# Designing a minibinder against a DUF309 domain-containing protein from Nitratifractor

Our target, possibly one domain of this protein: MPRENEDLDGALRAFCHCLSRGEFFEAHEVLEEAWHPLRRRNDPLASPVKGLINAAIAFEHLRRKRPKSRRVAAMAMEGYLKRIRREKRLDAAYELVESLRRSWEI

Our starting binder, 83 residues long: MKKSEAENLTEEELKAYAAELIDEIEKQAAKDNVSPETARDFYIIYRAARKKGYIGSSQKEYRDAYLNIIPVMLAMEDEEDLD

A model of the two together, with the target as the first chain:
Amino acid sequence: MPRENEDLDGALRAFCHCLSRGEFFEAHEVLEEAWHPLRRRNDPLASPVKGLINAAIAFEHLRRKRPKSRRVAAMAMEGYLKRIRREKRLDAAYELVESLRRSWEI
Amino acid sequence: MKKSEAENLTEEELKAYAAELIDEIEKQAAKDNVSPETARDFYIIYRAARKKGYIGSSQKEYRDAYLNIIPVMLAMEDEEDLD
Repeated sequence: MPRENEDLDGALRAFCHCLSRGEFFEAHEVLEEAWHPLRRRNDPLASPVKGLINAAIAFEHLRRKRPKSRRVAAMAMEGYLKRIRREKRLDAAYELVESLRRSWEI
Repeated sequence: MKKSEAENLTEEELKAYAAELIDEIEKQAAKDNVSPETARDFYIIYRAARKKGYIGSSQKEYRDAYLNIIPVMLAMEDEEDLD
């Protein structure tokens, strides 16, 4: 439902569900739709949420193993790292992203 | 293309323009040189199509084109203030 997709907490749960299943493109999609309203109202969470989206994009590039995938993934991962912010609502997502970083050695 | 223009396109017009952009992105990506204008136009079209239900996230050609615009989209974000 559109309203639930705009709910950040619901989007974060869906993001984590997608990450846990290796569905990285889907993870970025669900969180990006929640991110746009945050960006429009200049919410302080917009930046770290965009970071999480960038992490999912990095993993998707690695999963596809395309030429130059690691270079593009590194660019996206830097976008994640520079936006990390201490925020309890994001703890579960950060935990999963950091676990995946170890698995994908990025 | 403006966001408002994309939102006013018919399903057939939107899909036709998306197909043109997908072909162009594939050519530019092969040369490692996707232009910011092409990337922005595709992003706008992609979002409009998804919001209206004309395409799903599982459509391979749209997904592939989206991944091809990522390097230039990331560069444009780095040039903007990070909020």

The site is largely helical. The target presents an acidic stretch at Glu26, Glu29 and Glu32, nonpolar surface at Phe25, Ile57, Val72 and Met75, and a basic stretch from Arg63 to Arg71. The binder meets it mainly with helices 3 and 4.

Every structure and outcome here comes from prediction, and nothing has been measured. We build each variant on the best design so far, the template, and compare the two.

## L67F and P71D

We begin in helix 4 with L67F and P71D, and the variant scores far below the template. Phe67 keeps the leucine's target partners, Phe25, Glu60, His61 and Arg64. Asp71 still touches target Val72 but loses Met75. A charge on nonpolar surface may be costly, although this pair cannot tell us which substitution is responsible.

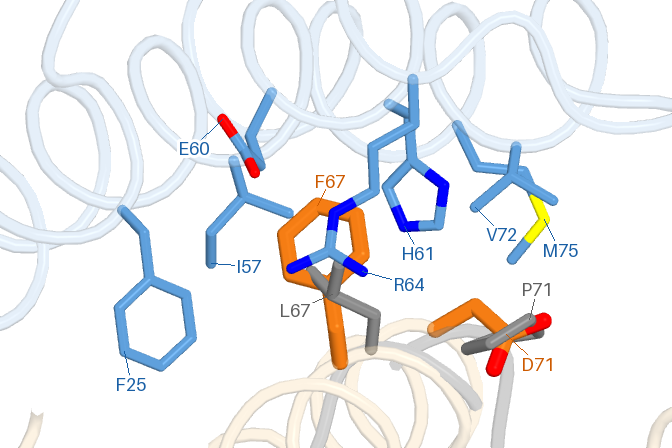
L67F and P71D near target Phe25, His61, Val72 and Met75, with old side chains gray, new ones orange and target residues blue. The close-ups each come from a single predicted structure, whose polar contacts are dashed; the discussion ignores those that don't recur across predictions.

## E77K

With E77K, in the loop after helix 4, predicted binding is stronger. Glu77 forms a salt bridge with target Lys50, whereas the lysine finds no lasting partner. Elsewhere, binder Tyr46 settles against target Phe25, and binder Ser57 loses its hydrogen bond to target Glu29. The local contacts do not explain the gain. We carry Lys77 forward.

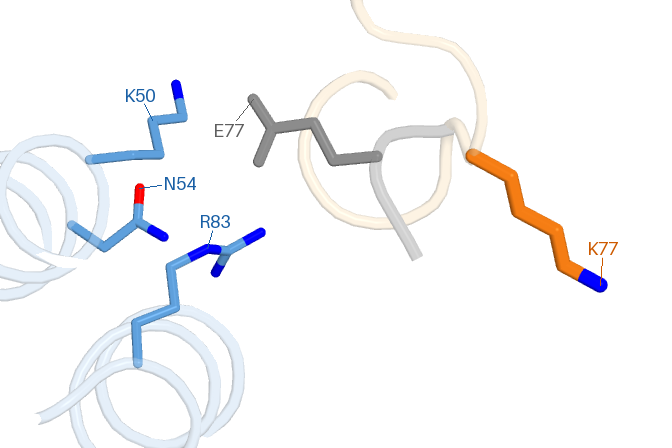
E77K with target Lys50, Asn54 and Arg83.

## I70E

I70E, in helix 4, is expected to hurt badly. Ile70 lies against target Ile57 and His61, and with glutamate the binder can no longer be placed reliably. Burying a carboxylate beside an isoleucine is a likely cost.

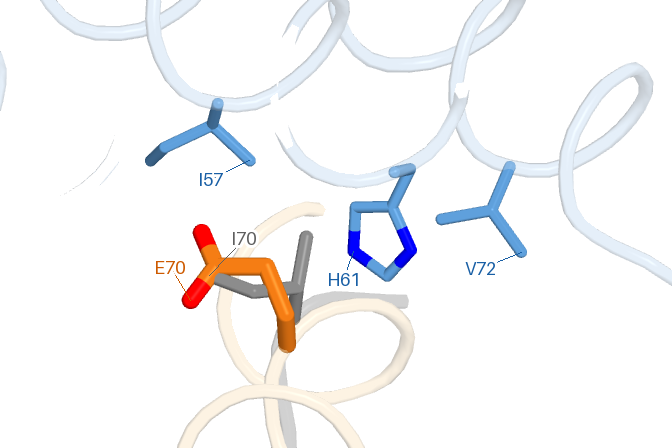
I70E beside target Ile57, His61 and Val72.

## L74Y

One helical turn along, L74Y makes predicted binding much weaker. Leu74 rests on target Met75 and Ala76, while the tyrosine variant has no dependable docking. This nonpolar patch may lack room for a large ring.

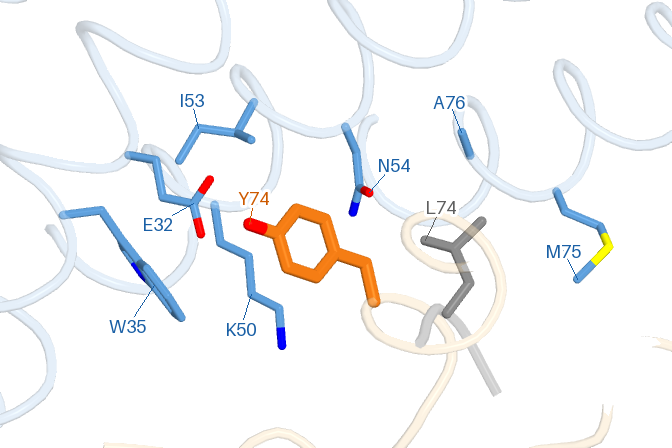
L74Y among target residues including Asn54, Met75 and Ala76.

## V72P

V72P, also in helix 4, scores above the template. Neither valine nor proline holds a contact here, but binder Ile70 now reaches target Val72, and binder Asp78 pairs with target Arg83. Proline restricts the backbone, so it may adjust how the helix presents its neighbours. Pro72 joins the template.

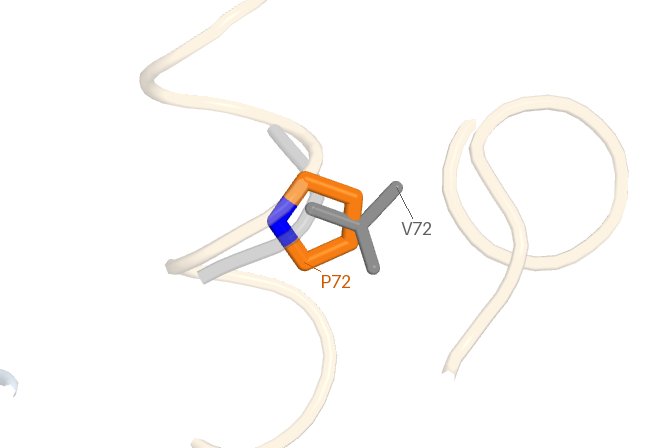
V72P, with no target residue near enough to draw.

## Y46R and Y66N

Next we combine Y46R in helix 3 with Y66N in helix 4, and the variant is far inferior by the score. In the template both tyrosines touch target Phe25, with Tyr46 hydrogen-bonding to target Glu29 and Tyr66 to target His28. Without them, the modelled complex is uncertain. Lost aromatic packing is a plausible cause, at either position or both.

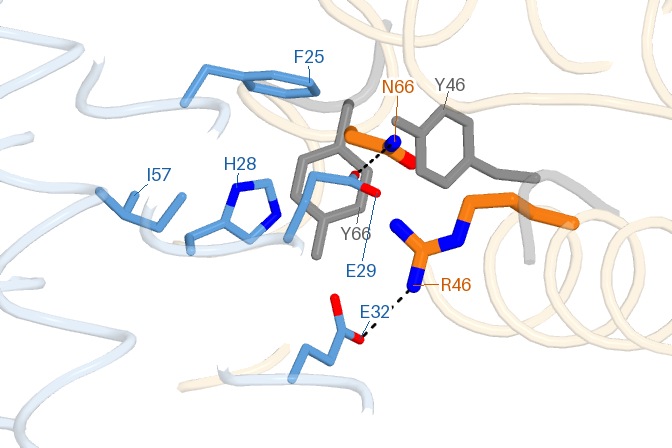
Y46R and Y66N around target Phe25, His28 and Glu29.

## Y66L

Y66L alone greatly reduces predicted binding. Leucine is hydrophobic, but it offers neither a flat ring for target Phe25 and His28 nor a hydroxyl for the hydrogen bond. The binder's placement again becomes unreliable, suggesting that a greasy side chain is not enough here.

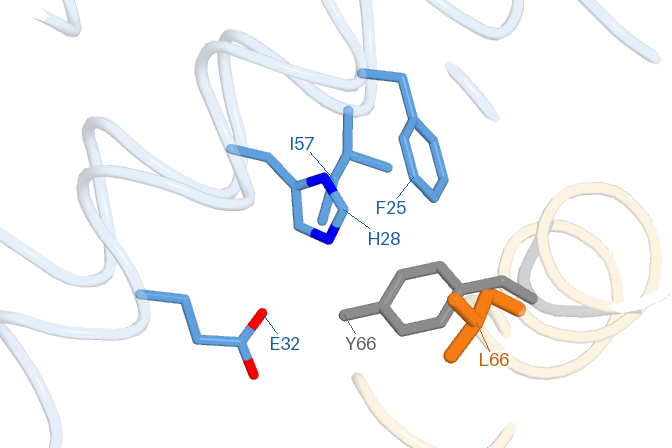
Y66L with target Phe25, His28, Glu32 and Ile57.

## R63Y

R63Y, in helix 4, scores far below the template. The binder's Arg63 leans on target Phe25 and forms a salt bridge with Glu26, despite lying near the target's own Arg63. Tyrosine yields no trustworthy arrangement to inspect. Perhaps its broad, rigid ring fits poorly where arginine can bend.

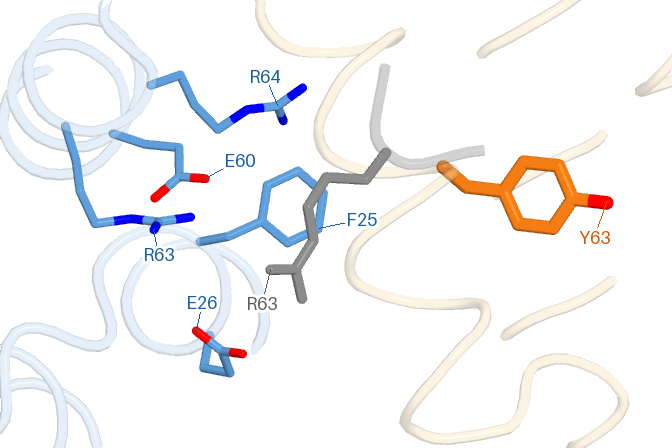
R63Y laid onto the template's pose, near target Phe25, Glu26 and Arg63.

## Y43H

In helix 3, Y43H leaves predicted binding much weaker. Tyr43 both presses against and hydrogen-bonds to target Glu32 and His36. Histidine keeps only the bond to Glu32, and binder Leu82 also lets go of target Trp35 and His36. The shorter side chain probably cannot span both partners.

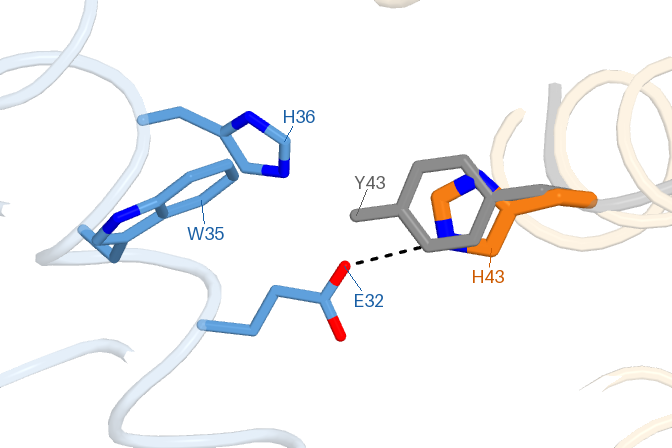
Y43H facing target Glu32, Trp35 and His36.

## P71L

Back in helix 4, P71L is far inferior by the score. Leucine keeps the proline's contact with target Val72 and even adds Met75. However, binder Ile70 loses target Val72, and binder Asp78 loses target Arg83. We may be seeing a larger side chain gain a contact at its neighbours' expense.

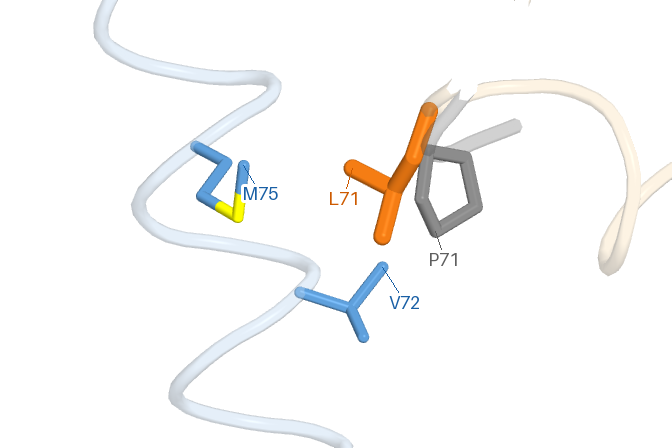
P71L against target Val72 and Met75.

## D32Y

The loop substitution D32Y is expected to hurt a great deal. Asp32 makes salt bridges with target Lys68 and Arg71, while tyrosine engages nothing consistently. Removing the negative charge opposite this basic pair is the likeliest explanation, though contacts also shift elsewhere.

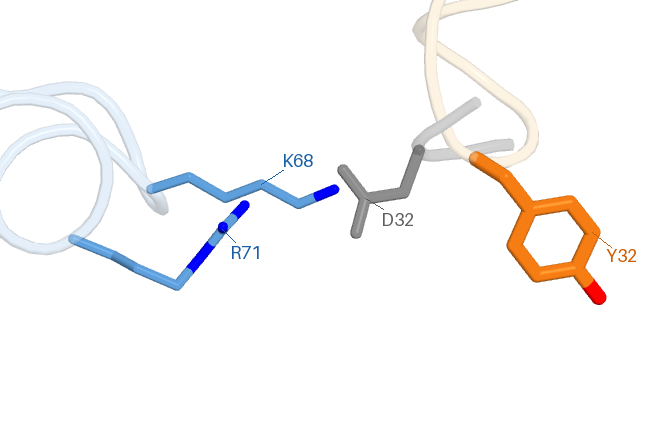
D32Y with target Lys68 and Arg71.

## D64R and I70T

D64R and I70T come together in helix 4, and predicted binding is improved. Thr70 preserves the isoleucine's packing with target Ile57 and Val72, and adds both packing and a hydrogen bond with His61. Threonine is branched like isoleucine but carries a hydroxyl, which seems to suit this partly polar spot.

Binder position 64, meanwhile, gives up a salt bridge with target Arg64 and puts a positive charge near target Arg66. That looks unfavorable, but neither substitution is tested alone, so the credit stays with the pair. Both enter the template.

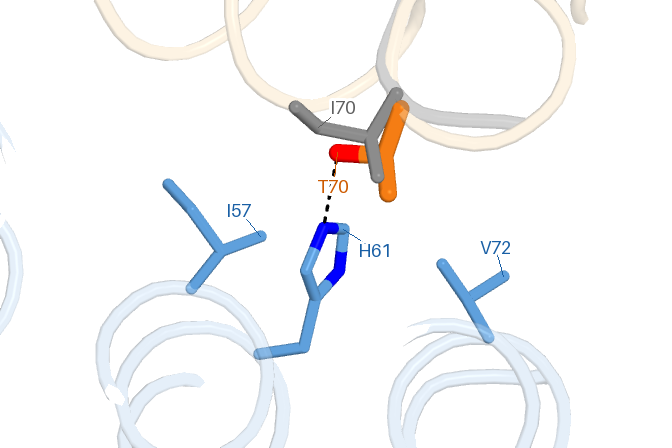
I70T beside target Ile57, His61 and Val72.

## L67F and E80R

Pairing L67F in helix 4 with E80R in the tail sharply reduces predicted binding. Leu67 nestles among target Phe25, Glu60, His61 and Arg64, whereas Glu80 only grazes target Arg39. The variant cannot be docked with confidence. Crowding at 67 or charge repulsion at 80 could each contribute.

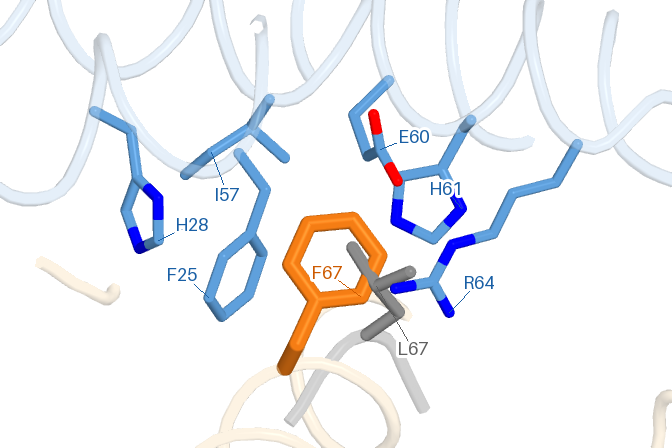
L67F among target residues including Phe25, Glu60, His61 and Arg64.

## L67F

By itself, L67F scores below the template. The ring keeps the leucine's neighbours, and the backbone still hydrogen-bonds to target His61, but binder Thr70 loses touch with target Ile57. The extra bulk may nudge the helix out of place. The larger drop in the previous variant suggests that E80R adds a penalty in that pairing.

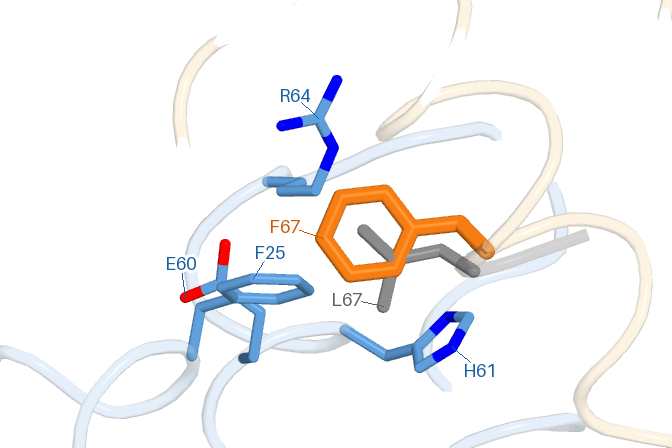
L67F with target Phe25, Glu60, His61 and Arg64.

## Y43W

Predicted binding is much weaker with Y43W in helix 3. Tryptophan still lies against target His36, but it loses the hydrogen bond there and all contact with Glu32. Since both a smaller and a larger ring fare poorly, tyrosine's reach and hydroxyl appear to matter.

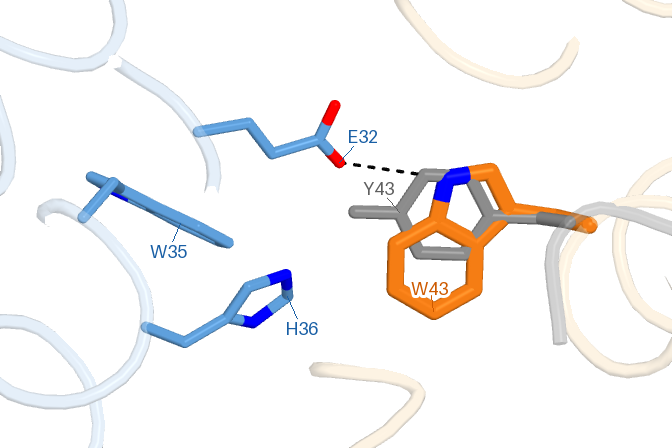
Y43W facing target Glu32, Trp35 and His36.

## R63T

R63T, in helix 4, leaves predicted binding essentially unchanged. Threonine stays against target Phe25 and trades the Glu26 salt bridge for a hydrogen bond to target Arg64. It also removes a positive charge near target Arg63 and Arg64. These effects may cancel, and the template keeps its arginine.

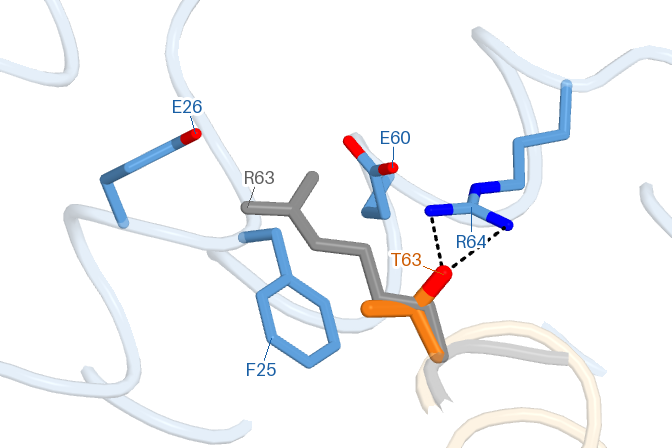
R63T near target Phe25, Glu26 and Arg64.

## R63K

At the same position, R63K scores about level with the template. Lysine retains the contact with target Phe25 and the salt bridge with Glu26, without coming close to the target's arginines. One flexible cation seems able to stand in for another, and the template stays as it is.

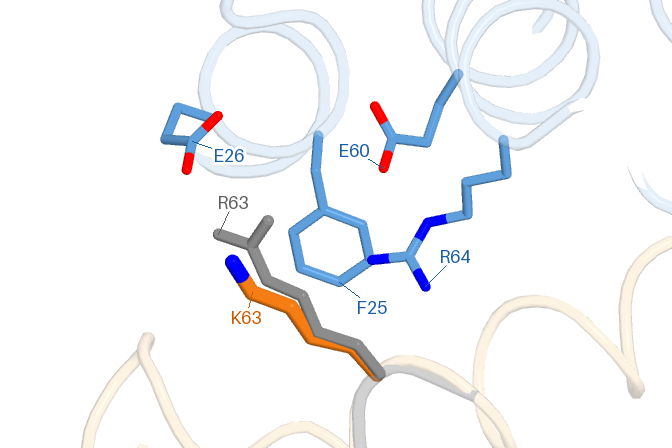
R63K with target Phe25, Glu26, Glu60 and Arg64.

## L67K

L67K, in helix 4, is expected to hurt severely. The leucine's seat between target Phe25, Glu60, His61 and Arg64 gives way to an uncertain complex. Although target Glu60 could offer a partner, partly burying a positive charge beside Arg64 probably costs too much.

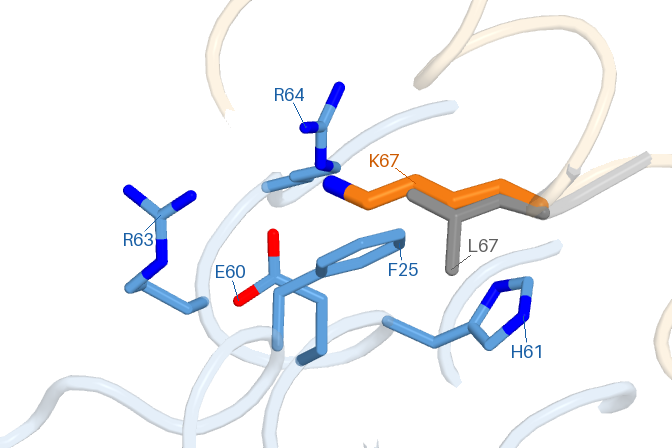
L67K laid onto the template's pose, among target Phe25, Glu60, His61 and Arg64.

## L74F and D83M

With L74F in helix 4 and D83M at the binder's C-terminus, the variant is far inferior by the score. Phe74 keeps target Asn54, Met75 and Ala76 and adds Ile57, yet target His61 loses its packing with binder Thr70 and its backbone hydrogen bond with binder Leu67. Met83 merely brushes target Trp35, where Asp83 has salt bridges with target Arg39 and Arg40. A displaced helix, lost charge pairing or both could be responsible.

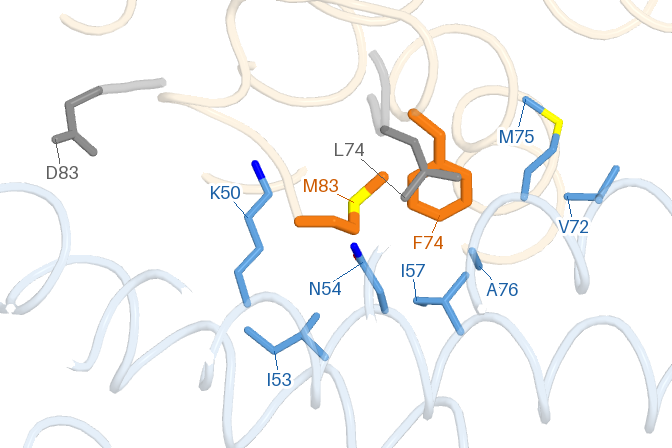
L74F and D83M, with target residues including Asn54, Ile57, Met75 and Ala76.

## The design with D64R, I70T, V72P and E77K

The best design carries these four substitutions, and its predicted binding is far stronger than that of the starting binder, with a confidently modelled interface.

Its sequence: MKKSEAENLTEEELKAYAAELIDEIEKQAAKDNVSPETARDFYIIYRAARKKGYIGSSQKEYRRAYLNITPPMLAMKDEEDLD

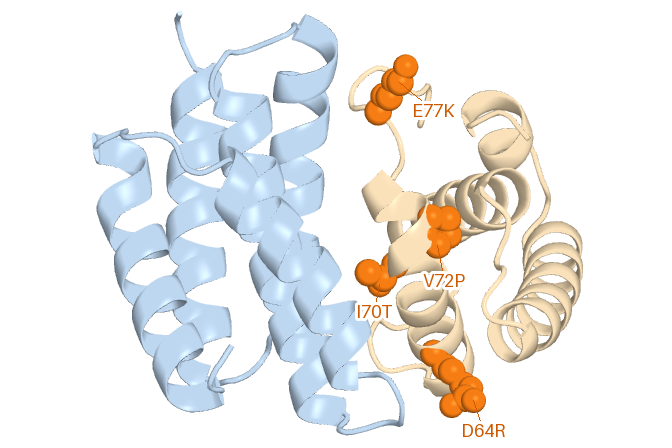
The whole final complex, with the target pale blue, the binder pale orange and side chains that differ from the start as orange spheres.

## What this target wants from a binder

The predictions favor compact, uncharged side chains along the face of helix 4 that meets target Ile57, His61, Val72 and Met75: Leu67, Thr70, Pro71 and Leu74, with the threonine supported only alongside binder Arg64. Every variant that puts a charge or more bulk at these positions scores lower, even when it adds a contact.

They also favor tyrosines that both pack and hydrogen-bond, with binder Tyr43 at target Glu32 and His36, and binder Tyr66 at target Phe25 and His28. Binder Tyr46 plays a similar part but is never changed alone. An acid is preferred at binder position 32, opposite target Lys68 and Arg71, and possibly at 83, opposite target Arg39 and Arg40.

Other salt bridges look dispensable. Binder position 63 accepts arginine, lysine or threonine, though not tyrosine, and Lys77, like Pro72, is favored without any lasting target contact. What the predictions advise against is crowding or charging the packed face of helix 4, replacing the tyrosines at 43 and 66, and removing the acid at 32.